Designing a minibinder for a bacterial response regulatory domain

How can a small protein cover a greasy patch while suiting the charges around it? This site on a bacterial response regulatory domain-containing protein is mostly helical, with leucine, alanine, methionine and tyrosine bordered by glutamates and arginines. Nothing here has been made or assayed, and all structures and outcomes are computed.

Target sequence: MPGGRLVSGGGAGGAGGAGGGGAGTAHPAATVLVVDDEAPLRRVLERALTREGFRVLSAASAEAAYELLGTEQPDAILLDIHLPTMSGLSLYLAVLARWPALTGRIAIVTGDAEAEEVSAWLARNPCPLIRKPFDLRQITAWIASVLRWRGEQAGNG

Starting binder, 85 residues: PSLEELKEIIIERSKEYIEQIQKEGLYKMMDREFRIAFLKKIVEDFIIQEAAELAGPKFGGDKKKFKEYVKEIFEKMKKVIERVA

Modelled complex:
Amino acid sequence: MPGGRLVSGGGAGGAGGAGGGGAGTAHPAATVLVVDDEAPLRRVLERALTREGFRVLSAASAEAAYELLGTEQPDAILLDIHLPTMSGLSLYLAVLARWPALTGRIAIVTGDAEAEEVSAWLARNPCPLIRKPFDLRQITAWIASVLRWRGEQAGNG
Amino acid sequence: PSLEELKEIIIERSKEYIEQIQKEGLYKMMDREFRIAFLKKIVEDFIIQEAAELAGPKFGGDKKKFKEYVKEIFEKMKKVIERVA
């Protein structure tokens, strides 16, 4: 069932952005927000997730991400722990203070050394964690799990 | 230094931390109600880290007394947060 909703897409080829087989139905593609100040990595994720059929939004800073969330409703967020001017952990807390429905739909992206530095924080603030360097399959599997869980909670039952 | 002296140091550092946060563009974008909730979470995490580093050895692994120490500091900081947010 999760694979069918992610892989049955295909109509995005005409819109100039989507190319993946993840959104094959007439329903809107799931939206993913990528927050990372490193433009090369952000571009790689945008292209890869678009190829998988997601609508991708991106932000290079905490302020840009927070502004986008005021007008956009992504289904999942990939949030780098290090951002200019403010840590990604601070943005995580700010977002959940305003949009608590995003609980469980934000994954913190961090490097190996950084993961040890934040381990005590993660113990107090359990959240999905994706370590760099990452495999795109890990990311798409996580997004699929978020979409399946959200569908179940949103009362298709 | 005594636990009471360390408490005052942690309180002062927490106030300084709030001042740095208030200079950030993200903070300025938030409405007051979200600022209060945000500051409570980020300051509580800061207090836990500072207390563990500065005063942790004095508790000898007594997690209950450590949590009470942190809670006492945090209760004082809640009043500060509500005033300055």

Initially, binder Leu26 and Met29 in helix 2 and Met30 in a loop gather around target Tyr66. From binder helix 3, Phe34, Phe38, Lys41 and Ile42 cover the target stretch from Ser90 to Arg98, while Asp45 and Ile48 reach target Arg124. Each trial modifies the parent sequence, the best design so far. Replacements always refer to the binder.

Problem: Trial 1 makes F34W+D45Y, both in helix 3. How do these larger aromatics fare?

Solution: Predicted binding is far weaker, and no reliable complex emerges. In the parent, Phe34 rests on target Ala97 and Arg98, while Asp45 forms a salt bridge with target Arg124 and hydrogen bonds to Trp121 and Asn125. Tyrosine cannot supply that negative charge, a plausible cause, although the tryptophan may contribute.

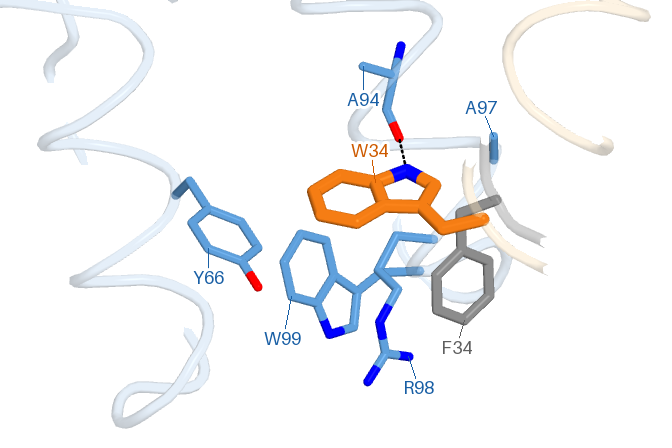
F34W near target Tyr66, Ala94, Ala97 and Arg98, with the old side chain gray, the new one orange and target residues blue. The close-ups each come from a single predicted structure, whose polar contacts are dashed; the text goes by what most predictions agree on, which may be fewer bonds.

Problem: Trial 2 makes L26E+D45T. What follows when an acid enters helix 2 and another leaves helix 3?

Solution: The variant scores far below the parent, with its placement uncertain. Leu26 normally nestles among target Tyr66, Met86 and Leu91, where a carboxylate would probably be costly to bury. Threonine also gives up the Asp45 salt bridge.

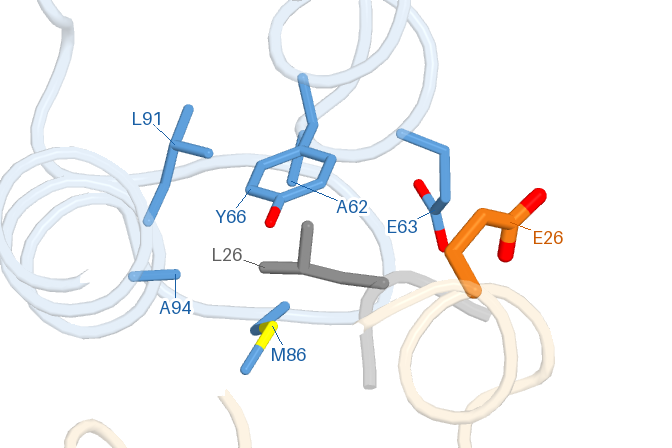
L26E, overlaid on the parent's pose, among target Tyr66, Met86 and Leu91.

Problem: Trial 3 makes F34E+D45Y. What if the acid and the ring trade ends of helix 3?

Solution: By the score this is far inferior, again without a dependable complex. Glu34 could in principle pair with target Arg98, but the design sacrifices both the Phe34 ring and the Asp45 charge.

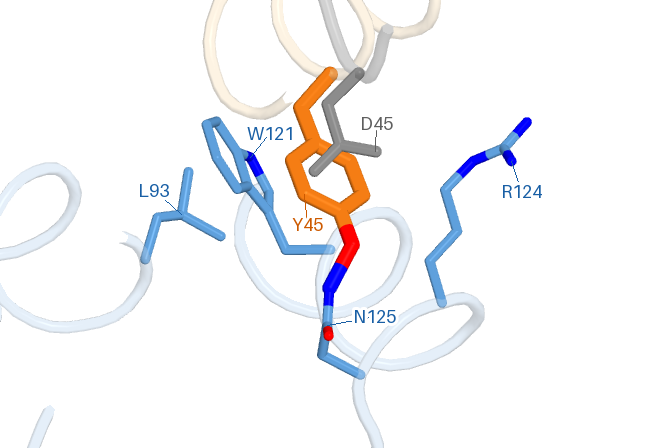
D45Y beside target Trp121, Arg124 and Asn125.

Problem: Trial 4 makes F34Y+I36V in helix 3. What do an added hydroxyl and a lost methylene do?

Solution: Predicted binding is stronger, and this becomes the parent sequence. Tyr34 still lies against target Arg98 but leaves Ala97, and neither residue at position 36 steadily touches the target. A ring with a polar tip may suit an arginine neighbor, but the contacts do not explain the gain or show which replacement provides it.

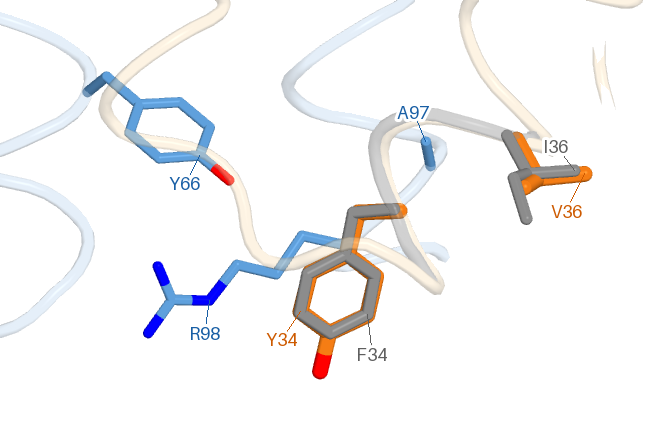
F34Y+I36V, with target Tyr66, Ala97 and Arg98.

Problem: Trial 5 makes Y34E+D45Y. How does this exchange play out alongside Val36?

Solution: It scores far below the parent and yields no trustworthy docking. The Tyr34 ring is gone, as is the carboxylate that links Asp45 to target Arg124 and Asn125. Either loss could be responsible.

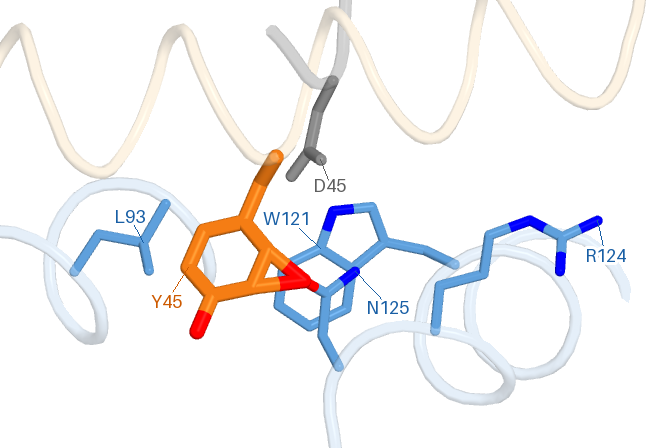
D45Y near target Leu93, Trp121, Arg124 and Asn125.

Problem: Trial 6 makes E24K+Y34G. What comes of reversing a loop charge and removing a helix 3 side chain?

Solution: Predicted binding is weaker. Where Glu24 only grazes target Thr85, Lys24 hydrogen bonds to its backbone and contacts Met86. Gly34, however, gives up target Arg98 and merely brushes Ala97. Glycine also tends to destabilize helices, so it is the likelier liability.

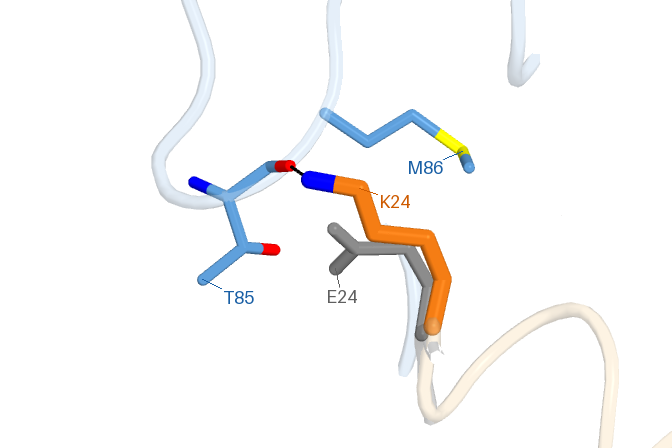
E24K beside target Thr85 and Met86.

Problem: Trial 7 makes L26F+Q49E. How do a ring in helix 2 and an extra acid in helix 3 compare with the parent?

Solution: The pair is inferior by the score. Phe26 keeps target Tyr66 and Met86 but trades Leu91 for Ala62 and Ala94, and binder Met29 loses target Glu63. Glu49 forms a salt bridge with target Arg124, whereas Gln49 has no steady contact. The bulkier ring may disturb the fit by more than that bridge repays.

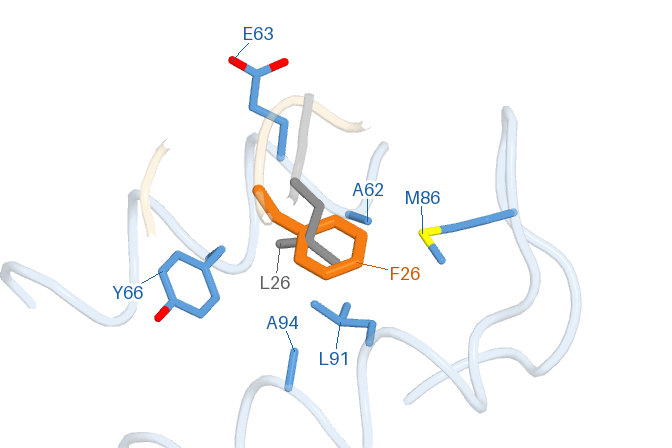
L26F among target Ala62, Tyr66, Met86, Leu91 and Ala94.

Problem: Trial 8 makes L26T+Y34D. What happens with short polar side chains at both positions?

Solution: Predicted binding is much weaker, and the model cannot place the binder with confidence. Threonine offers less nonpolar surface to target Tyr66, Met86 and Leu91, and aspartate has no ring to lay against Arg98. Both probably erode the packing.

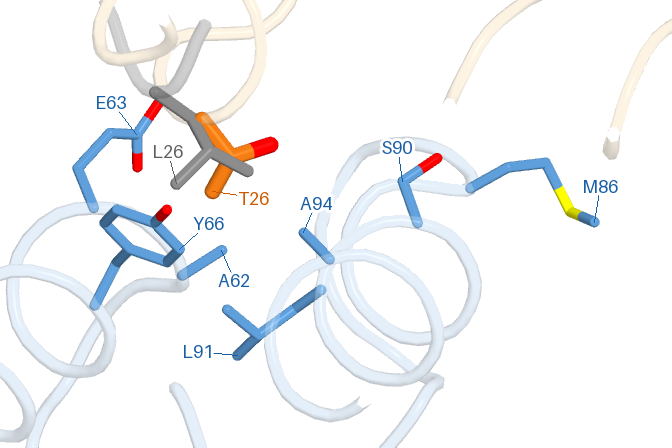
L26T among target Tyr66, Met86 and Leu91.

Problem: Trial 9 makes L26W+F38I. What does enlarging one hydrophobic residue and shrinking another do?

Solution: The design falls far below the parent in score, with no convincing complex. Tryptophan may be too large for the Leu26 niche, while branched isoleucine may not reproduce the flat contact of Phe38 with target Ser90, Leu93 and Ala94.

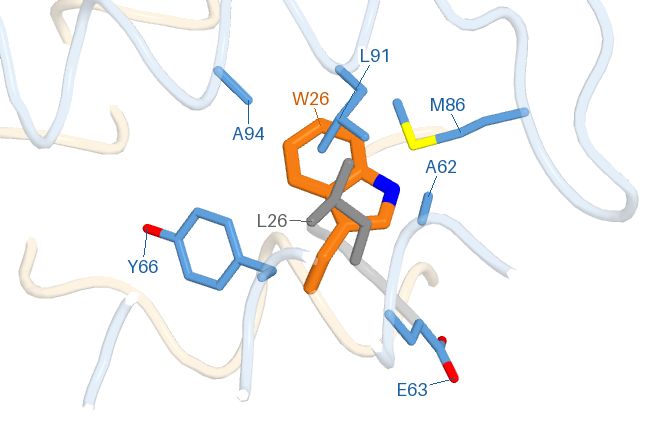
L26W near target Ala62, Tyr66, Met86 and Leu91.

Problem: Trial 10 makes L26D+F38Y. How do those same positions respond to polar groups?

Solution: This variant is far inferior by the score, and its binding geometry is unresolved. Aspartate would put a charge in the greasy niche by target Met86 and Leu91. The Tyr38 hydroxyl might lack a partner, but its effect cannot be separated.

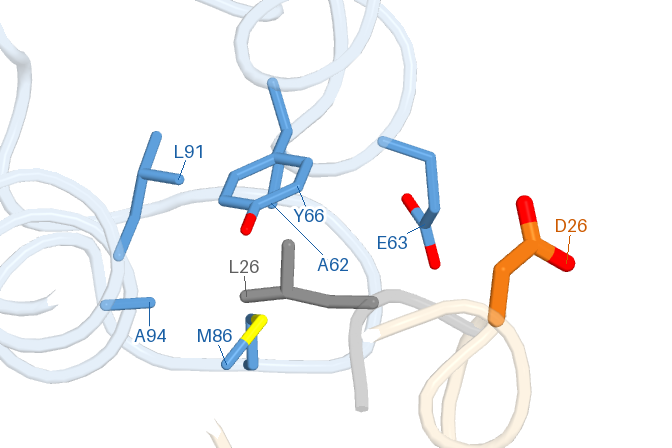
L26D, overlaid on the parent's pose, near target Tyr66, Met86 and Leu91.

Problem: Trial 11 makes L26I+K41Y. What is the effect of a leucine isomer in helix 2 and another ring in helix 3?

Solution: Predicted binding is far weaker. Ile26 keeps target Tyr66 and Met86 but exchanges Leu91 for Ala62. Tyr41 retains target Leu93 and adds Ala97, yet lacks the hydrogen bond from Lys41 to Asn125. Binder Phe38 also leaves target Ser90, suggesting a shifted fit.

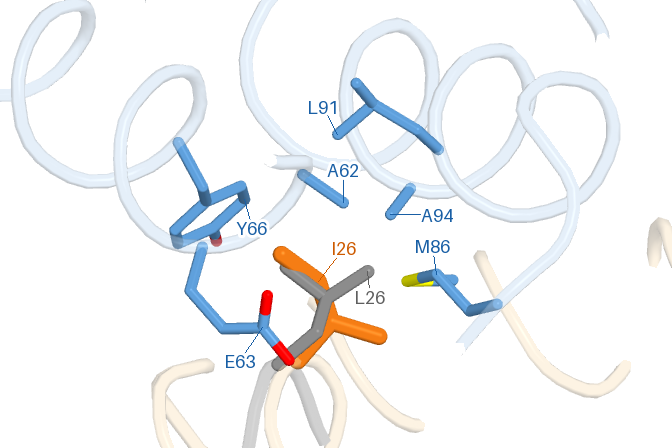
L26I among target Ala62, Tyr66, Met86 and Leu91.

Problem: Trial 12 makes L26I+Y34Q. How does that isoleucine fare with an amide at position 34?

Solution: It scores far below the parent. Ile26 now touches target Ala62, Glu63 and Met86, missing both Tyr66 and Leu91. Gln34 still meets target Arg98, and binder Gln49 gains a hydrogen bond to Arg124. However, binder Met30, Phe38 and Lys41 lose target Ala94, Ser90 and Asn125, respectively. Both Ile26 variants lose Leu91, hinting that shape matters as well as greasiness.

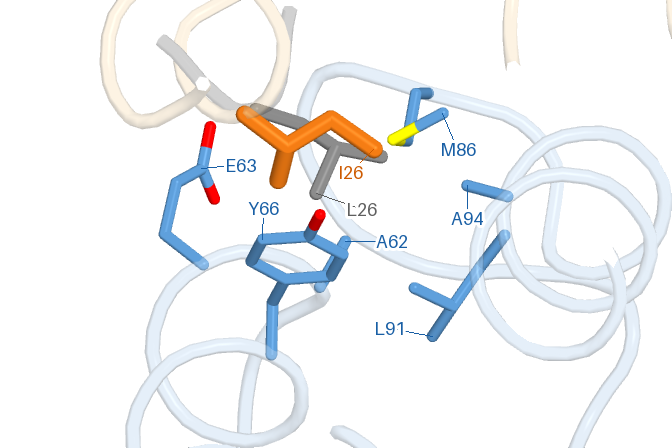
L26I with target Ala62, Glu63, Tyr66 and Met86.

Problem: Trial 13 makes E24K+I48Y. What do a loop lysine and a helix 3 tyrosine bring at opposite ends of the interface?

Solution: The design is superior by the score and becomes the parent sequence. Lys24 again hydrogen bonds to the backbone of target Thr85, and it removes an acid that starts out near target Glu63. Tyr48 takes over the Ile48 contact with target Arg124, perhaps offering it a broader face. Either replacement may help, and the result supports suspecting glycine in trial 6.

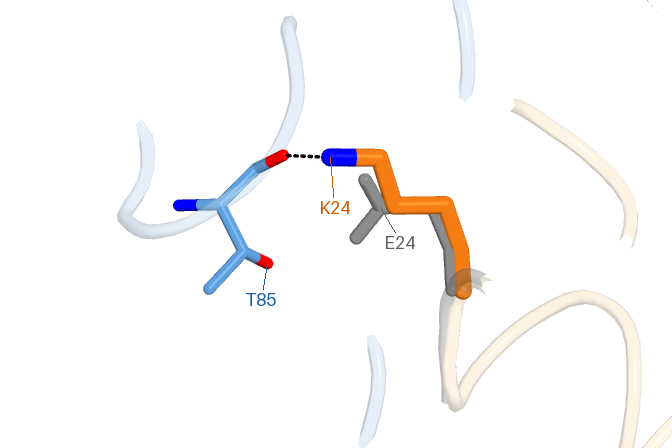
E24K beside target Thr85.

Problem: Trial 14 makes Y34W+K41L. What follows from making helix 3 more hydrophobic?

Solution: Predicted binding is much weaker. Trp34 keeps target Arg98, adds Tyr66, Ala94 and Ala97, and hydrogen bonds to the Ala94 backbone. Leu41 touches target Ala97 instead of Leu93. Meanwhile, binder Met30 loses target Tyr66 and Ala94, and binder Leu26 loses Leu91. The indole appears to take the place of Met30, so its new contacts may come at its neighbors' expense.

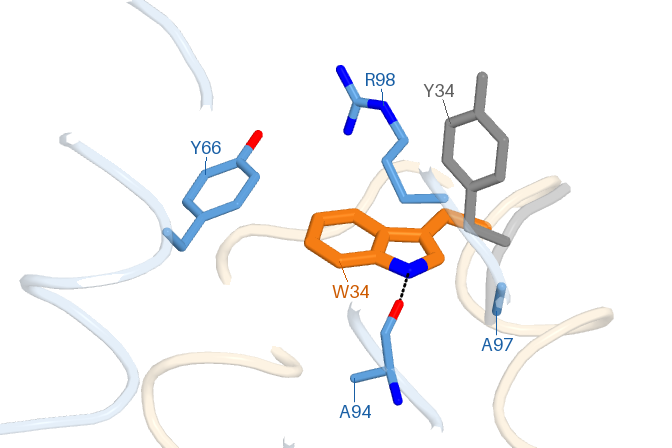
Y34W among target Tyr66, Ala94, Ala97 and Arg98.

Problem: Trial 15 makes G25K+A37R. What happens when small residues in helices 2 and 3 become long and basic?

Solution: This scores above the parent, and both replacements are kept. Gly25 and Ala37 scarcely reach the target. Lys25 now lies against target Glu63, where its positive charge should be welcome, while Arg37 rests on target Ala97 and hydrogen bonds to its backbone. Both plausibly extend the interface, though neither is tested alone.

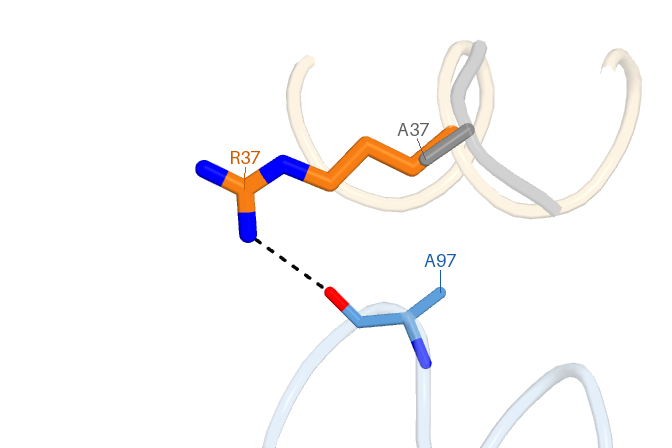
A37R beside target Ala97.

The design from trial 15 is the best overall. It carries E24K+G25K+F34Y+I36V+A37R+I48Y, scores far above the start and has a confidently modelled interface.

Final binder: PSLEELKEIIIERSKEYIEQIQKKKLYKMMDREYRVRFLKKIVEDFIYQEAAELAGPKFGGDKKKFKEYVKEIFEKMKKVIERVA

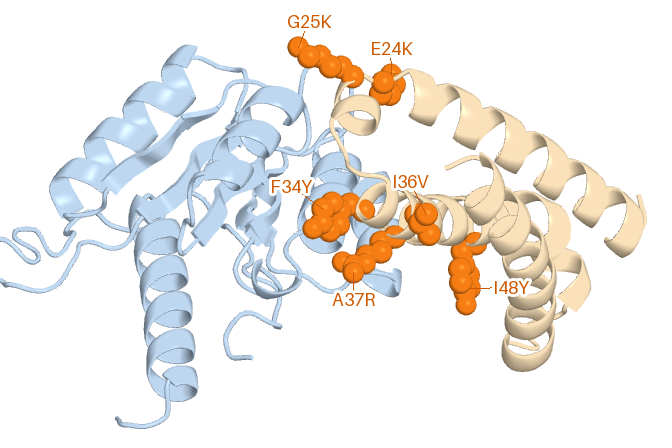
The final complex, with the target pale blue, the binder pale orange and side chains that differ from the start as orange spheres.

What does this target want? Because every trial pairs replacements, single-position preferences remain inferences. The predictions favor keeping the nonpolar core: binder Leu26 against target Tyr66 and Met86, and Phe38 against Leu93 and Ala94. The untested Met29, Met30 and Ile42 complete that core. They also favor Asp45 for its salt bridge to target Arg124, Lys41 along Leu93, and tyrosines at binder positions 34 and 48 against target Arg98 and Arg124. At the rim, long basic side chains fare well, with binder Lys24 and Arg37 reaching target backbone and Lys25 meeting Glu63.

The predictions argue against polar, bulkier or differently branched residues at position 26, against tryptophan or a nonaromatic residue at 34, and against removing the charge at 41 or 45. They favor additions at the edge that leave the central packing largely intact.